Edits to an antibody Fv directed at a Bacteroidota acetolactate synthase

Target, acetolactate synthase from Bacteroidota: MKTIKQISIFLENQRGKLSDILTALKDENIEIQAASVADTIDYGILRLITSNQVKASELLSAKGHLVIINEVLAIEVESDTAAFANAIDVLTSGGCTINYLYTFHKAGKLVLIIRPSNLEKAEKVALSNGLNLIRGWE

Starting Fv, with heavy (HC) and light (LC) chains each numbered sequentially: VH: QVQLVESGPGRVKPSQTLSLTCTVSGDSVMSKGVLWNWIRQPAGKELEWIGRILGRLVAGYNPSLKSRVTISVDRSKNEFSLTLNSVTAADTAVYFCGRSGPGLRIDYWGQGTLVTVSS VL: AIQMTQSPSTLSASVGDRVTITCRASQDIGKTLAWYQQKPGKAPKLLIYDASKLQSGVPTRFSGSGSGTEFTLTISSLQPDDFASYYCQQILTNGTFGRGTKVEIK

Backbone model:
């Protein structure tokens, strides 16, 4: 399955916890490649793509953070709105529901990080329609 | 002391919905940094993790069951629940609830409740 | 999805024997592995977490080792109370369990 690991960190009181997490990653030379913050009524959710997801999750868990690894799709497209829209249209026309999405730019390309409701289905739809699923970037 | 007790029907007919409740004492289902799990074990077979919930936020489902499973919390009763739709004989198992902290290992387990799916 | 291959499926041993059970992950999981003991008709009991850390109240004859993809549970001197099934669980993602190892007293 062509997915990547995403770290999800659940932040109950939001303040100060983000700085602690960033410091811990910096001290271990773990680079953040993408990040997103979502608020819910009960928790803030910090989502991270880092240079070493296993080490990051172990480190942050050992420091008492509540850390969960999720699998997500990473779709690389040209860095324009049309490429973005086409990728979304492919998934939605294929019957996929997107729970959340965030993006970042790398090396002149746009990377879409997508959590669909059905990961296996979304992977198949993406590959069948020629979307570039990636496992990492540099 | 944390205690977890599963309750629900012992028997469910095929194609119906299985509903189980875990009653928590000695802790709150809304406790910070605590996840509540459902796990099952068919007779003589391996343990299968079903899913977990953090407060009212579902923190994961087993992909093989995700289309049929819902986990929810009743804060006022200090309970969390499992709903499994469209059951078959393959869903016959002992169902356990479990507690996890940071590190996600299950450190407290209920005693389990047998659910039989049969006509 | 991360698969866990546990071996052996059944093991016969005598009291006093050194018993070794292995668990292999299909992907690197670091040290995010737990070991459980389950006796017939009972809920599982946590023995080892973070691959090698002994849970409070667990006898010191139990130990765990490994990281990455290869993990071992060792009972240094098997006791009558150790007749049980043992399960590993990867905790990095969805918490997948191994198929279990039944330890039978000879």
């Amino acid at each position: 399955m062509k997915t990547i690991k995403q770290i999800s960190i659940f932040l109950e009181n939001q303040r100060g916890k983000l700085s602690d997490i960033l410091t811990a990653l910096k001290d271990e030379n773990i680079e953040i490649q993408a990040a997103s913050v979502a608020d819910t009524i009960d928790y803030g959710i910090l989502r991270l793509i880092t240079s070493n997801q296993v080490k990051a999750s172990e480190l942050l868990s050992a420091k008492g953070h509540l850390v969960i690894i999720n699998e997500v799709l990473a779709i690389e497209v040209e860095s324009d709105t049309a490429a973005f829209a086409n990728a979304i249209d492919v998934l939605t026309s294929g019957g996929c529901t997107i729970n959340y999405l965030y993006t970042f730019h790398k090396a002149g390309k746009l990377v879409l990080i997508i959590r669909p409701s059905n990961l296996e289905k979304a992977e198949k739809v993406a590959l069948s329609n020629g979307l570039n699923l990636i496992r990492g970037w540099e | 002391q944390v205690q977890l007790v599963e309750s629900g029907p012992g028997r469910v007919k095929p194609s119906q919905t299985l509903s189980l409740t875990c009653t928590v004492s000695g802790d709150s289902v809304m406790s910070k940094g605590v996840l509540w799990n459902w796990i099952r074990q068919p007779a003589g077979k391996e343990l299968e993790w079903i899913g977990r919930i953090l407060g009212r936020l579902v923190a994961g489902y087993n992909p093989s069951l995700k289309s049929r499973v819902t986990i929810s919390v009743d804060r006022s009763k200090n309970e969390f629940s499992l709903t499994l739709n469209s059951v078959t004989a393959a869903d016959t198992a002992v169902y356990f609830c479990g507690r996890s902290g940071p590190g996600l290992r299950i450190d407290y387990w209920g005693q389990g409740t047998l659910v039989t799916v049969s006509s | 999805a991360i698969q866990m291959t546990q071996s052996p499926s059944t093991l016969s041993a005598s009291v006093g024997d050194r018993v070794t059970i292995t668990c292999r992950a299909s992907q690197d999981i670091g040290k995010t592995l737990a070991w459980y003991q389950q006796k017939p008709g009972k809920a599982p009991k946590l023995l080892i977490y973070d691959a090698s850390k002994l849970q409070s109240g667990v006898p010191t004859r139990f130990s765990g080792s490994g990281s990455g993809t290869e993990f071992t549970l060792t009972i240094s001197s098997l006791q009558p109370d150790d007749f049980a099934s043992y399960y590993c669980q990867q905790i990095l993602t969805n918490g997948t369990f191994g198929r279990g190892t039944k330890v039978e007293i000879k």

All structures and binding outcomes below were computational predictions, not measurements.

(1) The first mutant carried leucine in place of LC Thr32, a CDR-L1 residue that lay against Glu58 on a target helix. Predicted binding was stronger, and the mutant became the parent sequence. Leucine reached target Ser57 as well as Glu58, and LC Lys31 also settled against Glu58. The longer nonpolar side chain probably covered the helix more fully.

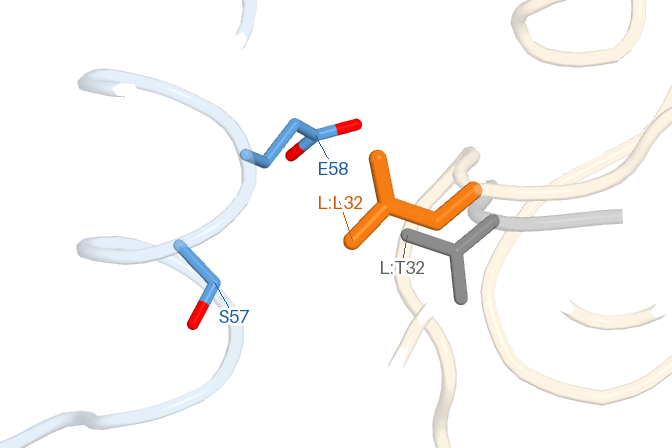
Leucine in place of LC Thr32 beside target Ser57 and Glu58, with the old side chain gray, the new one orange and target residues blue. Throughout, dashed lines are the polar contacts of just the one model drawn; the text counts only contacts that most of the models share.

(2) In CDR-H2, phenylalanine was put in place of HC Leu57, which contacted target Phe10 and Ile45, and aspartate in place of HC Ala59, which grazed target Phe10 and Ile68. Predicted binding was essentially unchanged, and the parent sequence was kept. Phe57 retained only Phe10, Asp59 rested on Ile68, and HC Arg56 lost its salt bridge to target Asp42. Gains and losses may have cancelled.

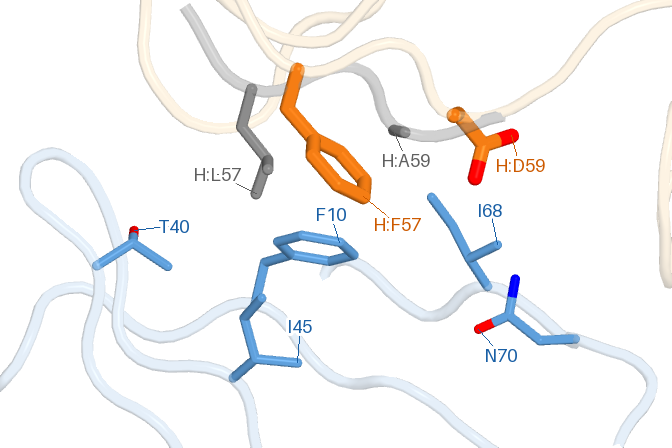
Phenylalanine in place of HC Leu57 and aspartate in place of HC Ala59, with target Phe10, Ile45 and Ile68.

(3) This mutant combined histidine in place of HC Leu57, phenylalanine in place of HC Pro102 and arginine in place of LC Leu32. On the target, Leu57 had touched Phe10 and Ile45, Pro102 had touched Gly64, and Leu32 had covered Ser57 and Glu58. The mutant greatly underperformed in silico and was dropped. No reliable complex was modelled, so contacts could not explain the loss.

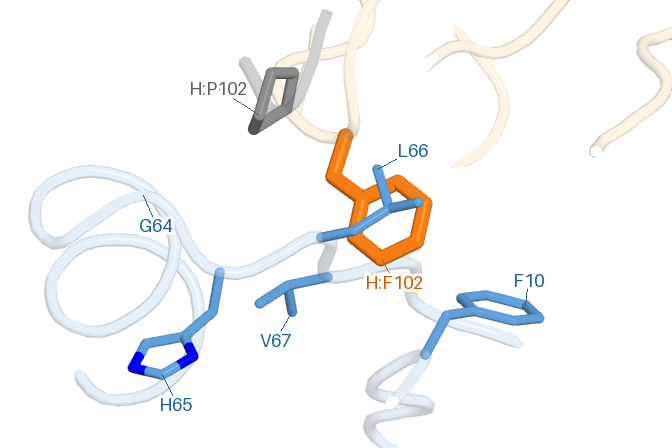
Phenylalanine in place of HC Pro102, overlaid on the parent pose near target Gly64, His65 and Leu66.

(4) Lysine was introduced in place of HC Arg56, which formed a salt bridge and a backbone hydrogen bond with target Asp42, and glycine in place of HC Leu57, the neighbor of target Phe10 and Ile45. The pair was predicted to weaken binding and was not retained. Lys56 lay against target Asp42 and Tyr43 without either bond, while Gly57 merely brushed Tyr43. HC Val58 picked up Phe10, but HC Leu54 lost target Leu66. Both lost charge pairing and reduced hydrophobic cover could have contributed.

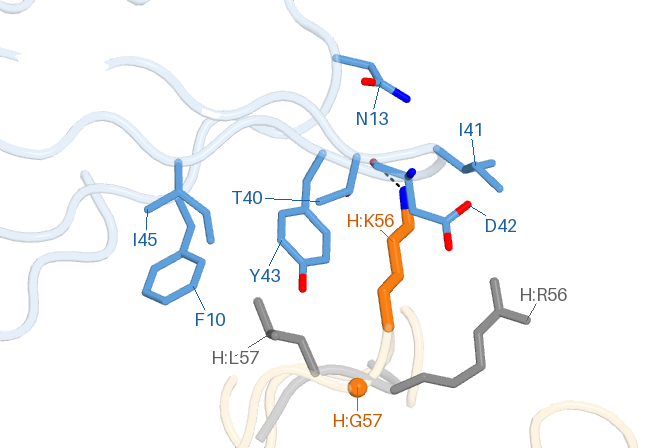
Lysine in place of HC Arg56 and glycine in place of HC Leu57, with target Phe10, Asp42, Tyr43 and Ile45.

(5) The edits were threonine in place of HC Ser31, which grazed target Tyr43, and isoleucine in place of HC Leu104, the CDR-H3 residue resting on target Ile68. Predicted binding was weaker, and the parent sequence stood. Both new residues kept the old contacts, although HC Pro102 lost target Gly64. The β-branched isoleucine may have shifted the loop, but its effect was not isolated.

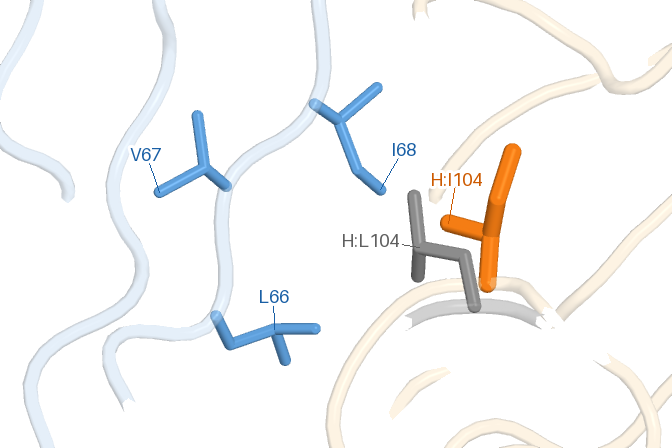
Isoleucine in place of HC Leu104, with target Leu66, Val67 and Ile68.

(6) Isoleucine in place of HC Leu104 was next paired with valine in place of LC Leu32. The former leucine had contacted target Ile68, and the latter target Ser57 and Glu58. This mutant underperformed in silico and was set aside. Ile104 held Ile68 and HC Ala59 gained target Phe10, but Val32 fell short of Ser57, and HC Pro102 again left target Gly64. Leucine's shape plausibly fitted better at one or both sites.

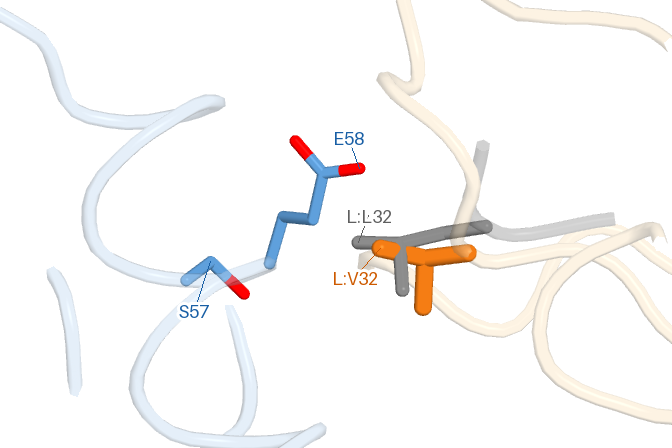
Valine in place of LC Leu32, with target Ser57 and Glu58.

(7) The mutant had tyrosine in place of HC Leu104, valine in place of LC Ile29 and alanine in place of LC Thr93. The old residues touched target Ile68, Val54 (marginally) and Ile69, respectively. Together the edits were predicted to weaken binding, leaving the parent sequence unchanged. Tyr104 spread across target Leu66, Val67 and Ile68 and hydrogen-bonded to the Val67 backbone, while the LC contacts persisted. These richer contacts did not explain the result.

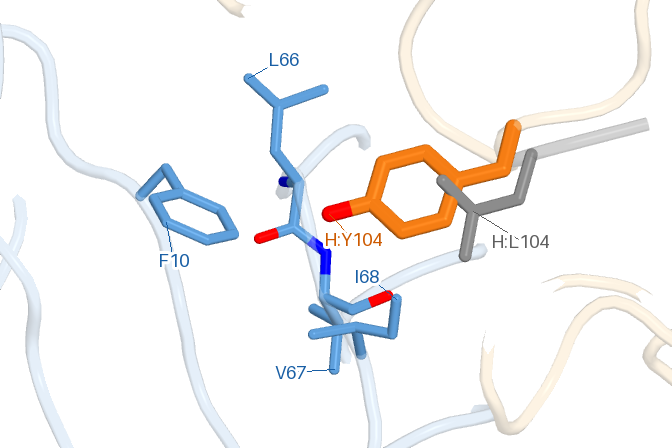
Tyrosine in place of HC Leu104, with target Phe10, Leu66, Val67 and Ile68.

(8) The LC received asparagine in place of Lys31, threonine in place of Leu32 and tryptophan in place of Leu92. Lys31 had contacted target Glu58, partly through a backbone hydrogen bond, Leu32 had covered target Ser57 and Glu58, and Leu92 had met target Lys5, Val54 and Ile69. Predicted binding was much weaker, and the mutant was discarded. Its pose was too uncertain to interpret. Reversing the first edit probably contributed, and tryptophan may have been too bulky.

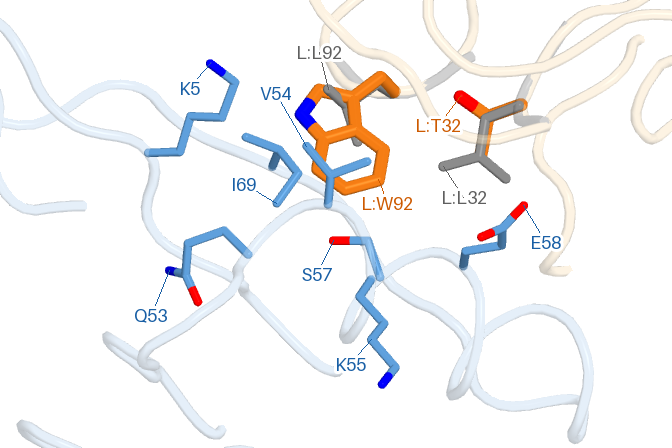
Tryptophan in place of LC Leu92 and threonine in place of LC Leu32, overlaid on the parent pose near target Lys5, Val54, Glu58 and Ile69.

(9) CDR-L3 was given tyrosine in place of LC Leu92, aspartate in place of LC Thr93 and glycine in place of LC Asn94. Leu92 had touched target Lys5, Val54 and Ile69, Thr93 had touched Ile69, and Asn94 had no lasting contact. The mutant outperformed the parent sequence in silico and replaced it. Tyr92 added target Gln53 and Ser57 to the leucine's contacts. Asp93 kept Ile69 and formed a salt bridge with Lys5, despite the nearby negative charge of target Glu71. HC Lys32 gained a hydrogen bond to the target Asp42 backbone, while LC Gln27 lost its bond to Lys5. Wider helix coverage and charge pairing probably helped, though the edits were not tested separately.

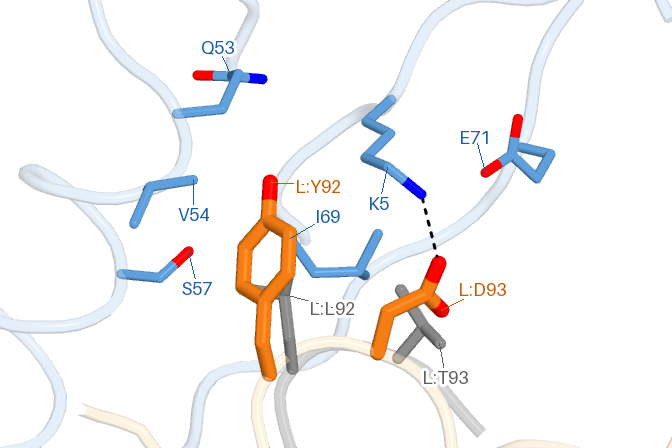
Tyrosine in place of LC Leu92 and aspartate in place of LC Thr93, with target Lys5, Gln53, Ser57, Ile69 and Glu71.

(10) Proline in place of HC Val58, which had no persistent target contact, was combined with valine in place of LC Ile29, which skimmed target Val54. The edits were predicted to strengthen binding, and both were carried forward. Neither changed its own contacts. Elsewhere, HC Gly33 gained a backbone hydrogen bond to target Tyr43, and packing was gained between HC Leu104 and target Ile68 and between LC Asp28 and Val54. The benefit was presumably indirect, perhaps through proline stiffening CDR-H2 or valine letting CDR-L1 settle.

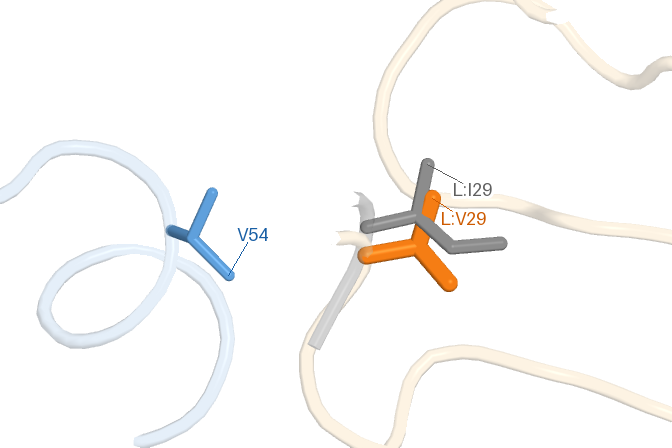
Valine in place of LC Ile29, with target Val54.

(11) The sole edit was aspartate in place of HC Leu104, which sat on Ile68 in a target strand. Predicted binding was weaker, so leucine stayed. Asp104 only brushed target Val67, and although HC Leu35 took up Ile68, the bond from HC Gly33 to target Tyr43 disappeared. A short, charged side chain was probably ill suited to this hydrophobic surface.

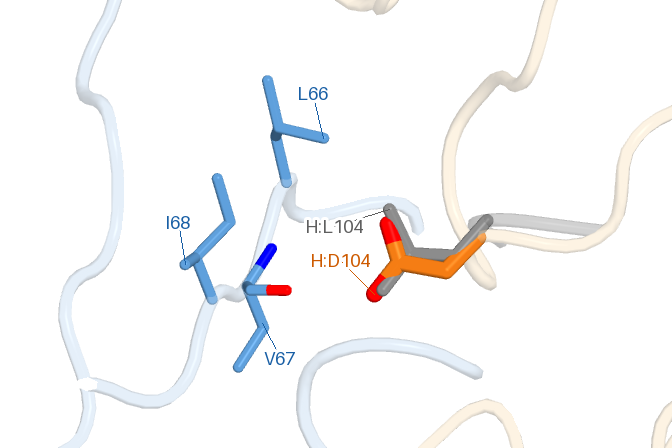
Aspartate in place of HC Leu104, with target Leu66, Val67 and Ile68.

(12) This mutant carried phenylalanine in place of HC Leu54, tyrosine in place of LC Asp28 and serine in place of LC Asp93. Leu54 had nestled among target Phe10, Tyr43 and Leu66, Asp28 had touched target Val54, and Asp93 had engaged target Lys5 and Ile69. It underperformed by a wide margin in silico and was dropped. Phe54 kept the leucine's partners, Tyr28 scarcely reached Val54, and Ser93 held Ile69 without the salt bridge. HC Gly33 lost its bond to Tyr43. The lost polar interactions may have outweighed new packing by HC Leu35, Leu57 and Pro102.

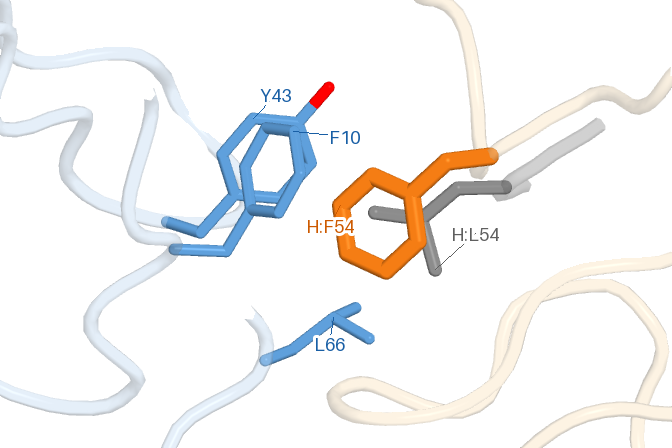
Phenylalanine in place of HC Leu54, with target Phe10, Tyr43 and Leu66.

(13) Serine was tested alone in place of LC Leu32, which covered target Ser57 and Glu58. The edit was predicted to weaken binding and was not kept. Serine made no stable target contact, and LC Lys31 lost its backbone hydrogen bond to Glu58. As with threonine and valine, the side chain was apparently too short to span this part of the helix.

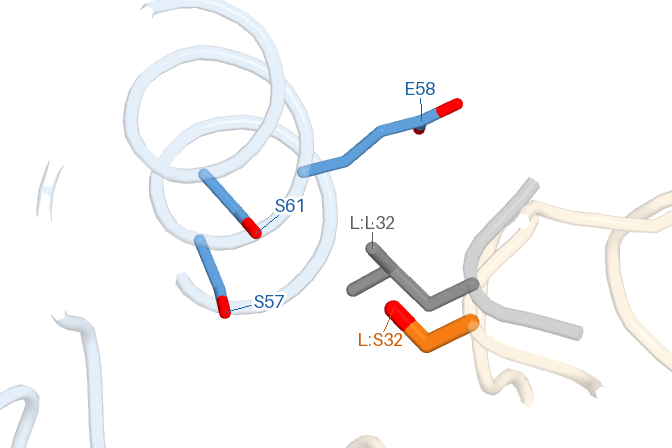
Serine in place of LC Leu32, with target Ser57, Glu58 and Ser61.

(14) Tyrosine in place of HC Leu35 accompanied isoleucine in place of HC Leu104 and serine in place of LC Asp28. The original residues lay against target Leu66, Ile68 and Val54, respectively. Predicted binding was far weaker, and the parent sequence was retained. No dependable pose emerged to show why, although every mutant containing Ile104 had underperformed.

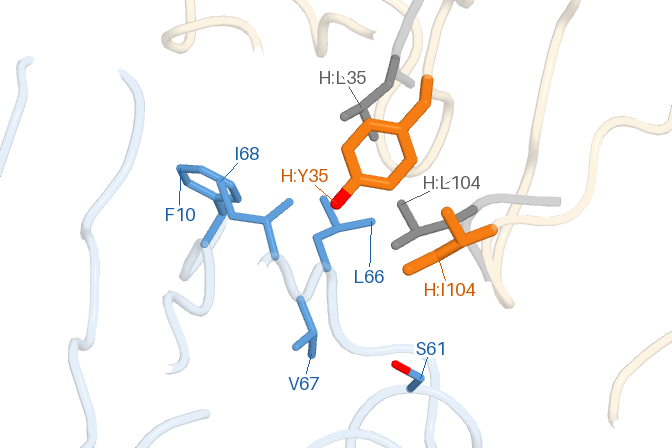
Tyrosine in place of HC Leu35 and isoleucine in place of HC Leu104, with target Phe10, Leu66 and Ile68.

(15) Aspartate was put in place of HC Gly103, a CDR-H3 residue in glancing contact with target Ser61. This edit was predicted to weaken binding sharply and was rejected. Asp103 still grazed Ser61 and HC Pro102 gained target Gly64, but HC Leu104 lost target Ile68 and HC Gly33 lost its bond to target Tyr43. The loop may have needed glycine's small size or backbone freedom, or tolerated the charge poorly.

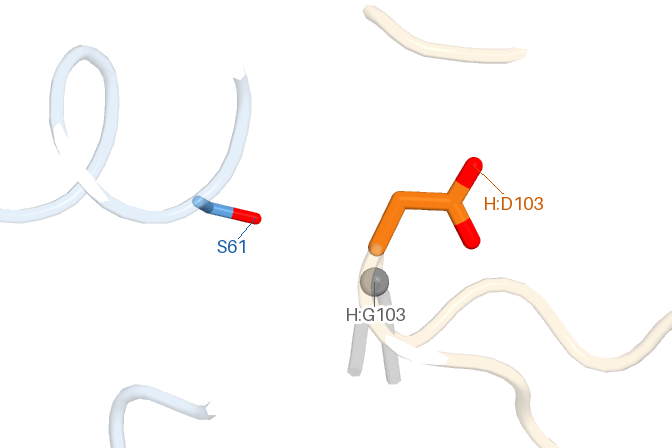
Aspartate in place of HC Gly103, with target Ser61.

(16) The mutant had threonine in place of HC Arg56, the salt-bridge partner of target Asp42, and alanine in place of HC Leu104, which rested on target Ile68. It underperformed in silico and was not adopted. Thr56 hardly reached Asp42, and Ala104 had no consistent contact. HC Arg52 met Ile68 and HC Pro102 met target Gly64, but these gains seemingly could not offset the shortened side chains.

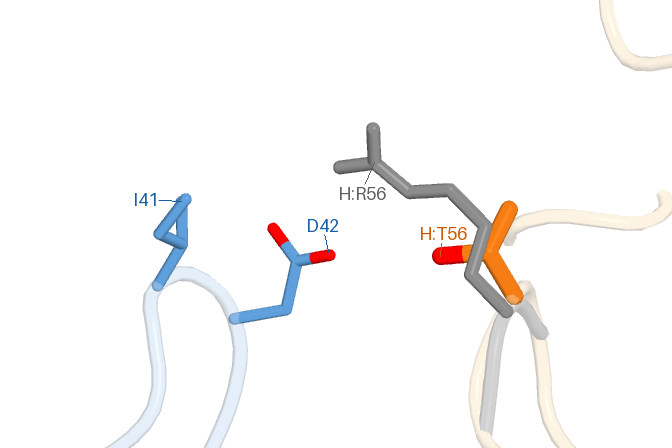
Threonine in place of HC Arg56, with target Ile41 and Asp42.

The best design overall was mutant 10, with a confidently modelled interface and far stronger predicted binding than the starting Fv. It differed from the start by HC Pro58 and LC Val29, Leu32, Tyr92, Asp93 and Gly94.

Final sequence: VH: QVQLVESGPGRVKPSQTLSLTCTVSGDSVMSKGVLWNWIRQPAGKELEWIGRILGRLPAGYNPSLKSRVTISVDRSKNEFSLTLNSVTAADTAVYFCGRSGPGLRIDYWGQGTLVTVSS VL: AIQMTQSPSTLSASVGDRVTITCRASQDVGKLLAWYQQKPGKAPKLLIYDASKLQSGVPTRFSGSGSGTEFTLTISSLQPDDFASYYCQQIYDGGTFGRGTKVEIK

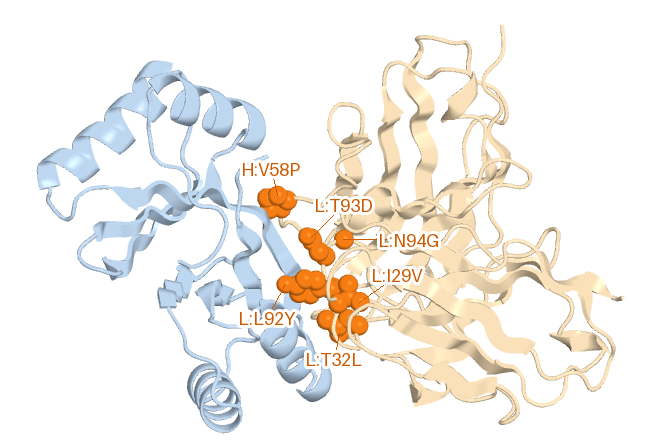
The final complex, with the target pale blue, the binder pale orange and side chains that differ from the start as orange spheres.

Overall, the predictions favored aliphatic cover of the target's hydrophobic surface, with HC Leu35, Leu54 and Leu57 over Phe10, Tyr43 and Leu66, and HC Leu104 on Ile68. Along the target helix, they favored leucine at LC 32, the preference best supported by single edits, and tyrosine at LC 92, which arrived with other edits. The favored charge pairs were HC Arg56 with target Asp42 and LC Asp93 with target Lys5. Glycine at HC 103, and HC Pro58 together with LC Val29, appeared to support the interface through loop shape.

The predictions argued most directly against aspartate at HC 103 or 104 and short polar side chains at LC 32. Combined edits also cautioned, less conclusively, against removing either salt bridge, exchanging HC Leu104 for isoleucine, tyrosine or alanine, and placing aromatic residues at HC 35, 54 or 102 or tryptophan at LC 92.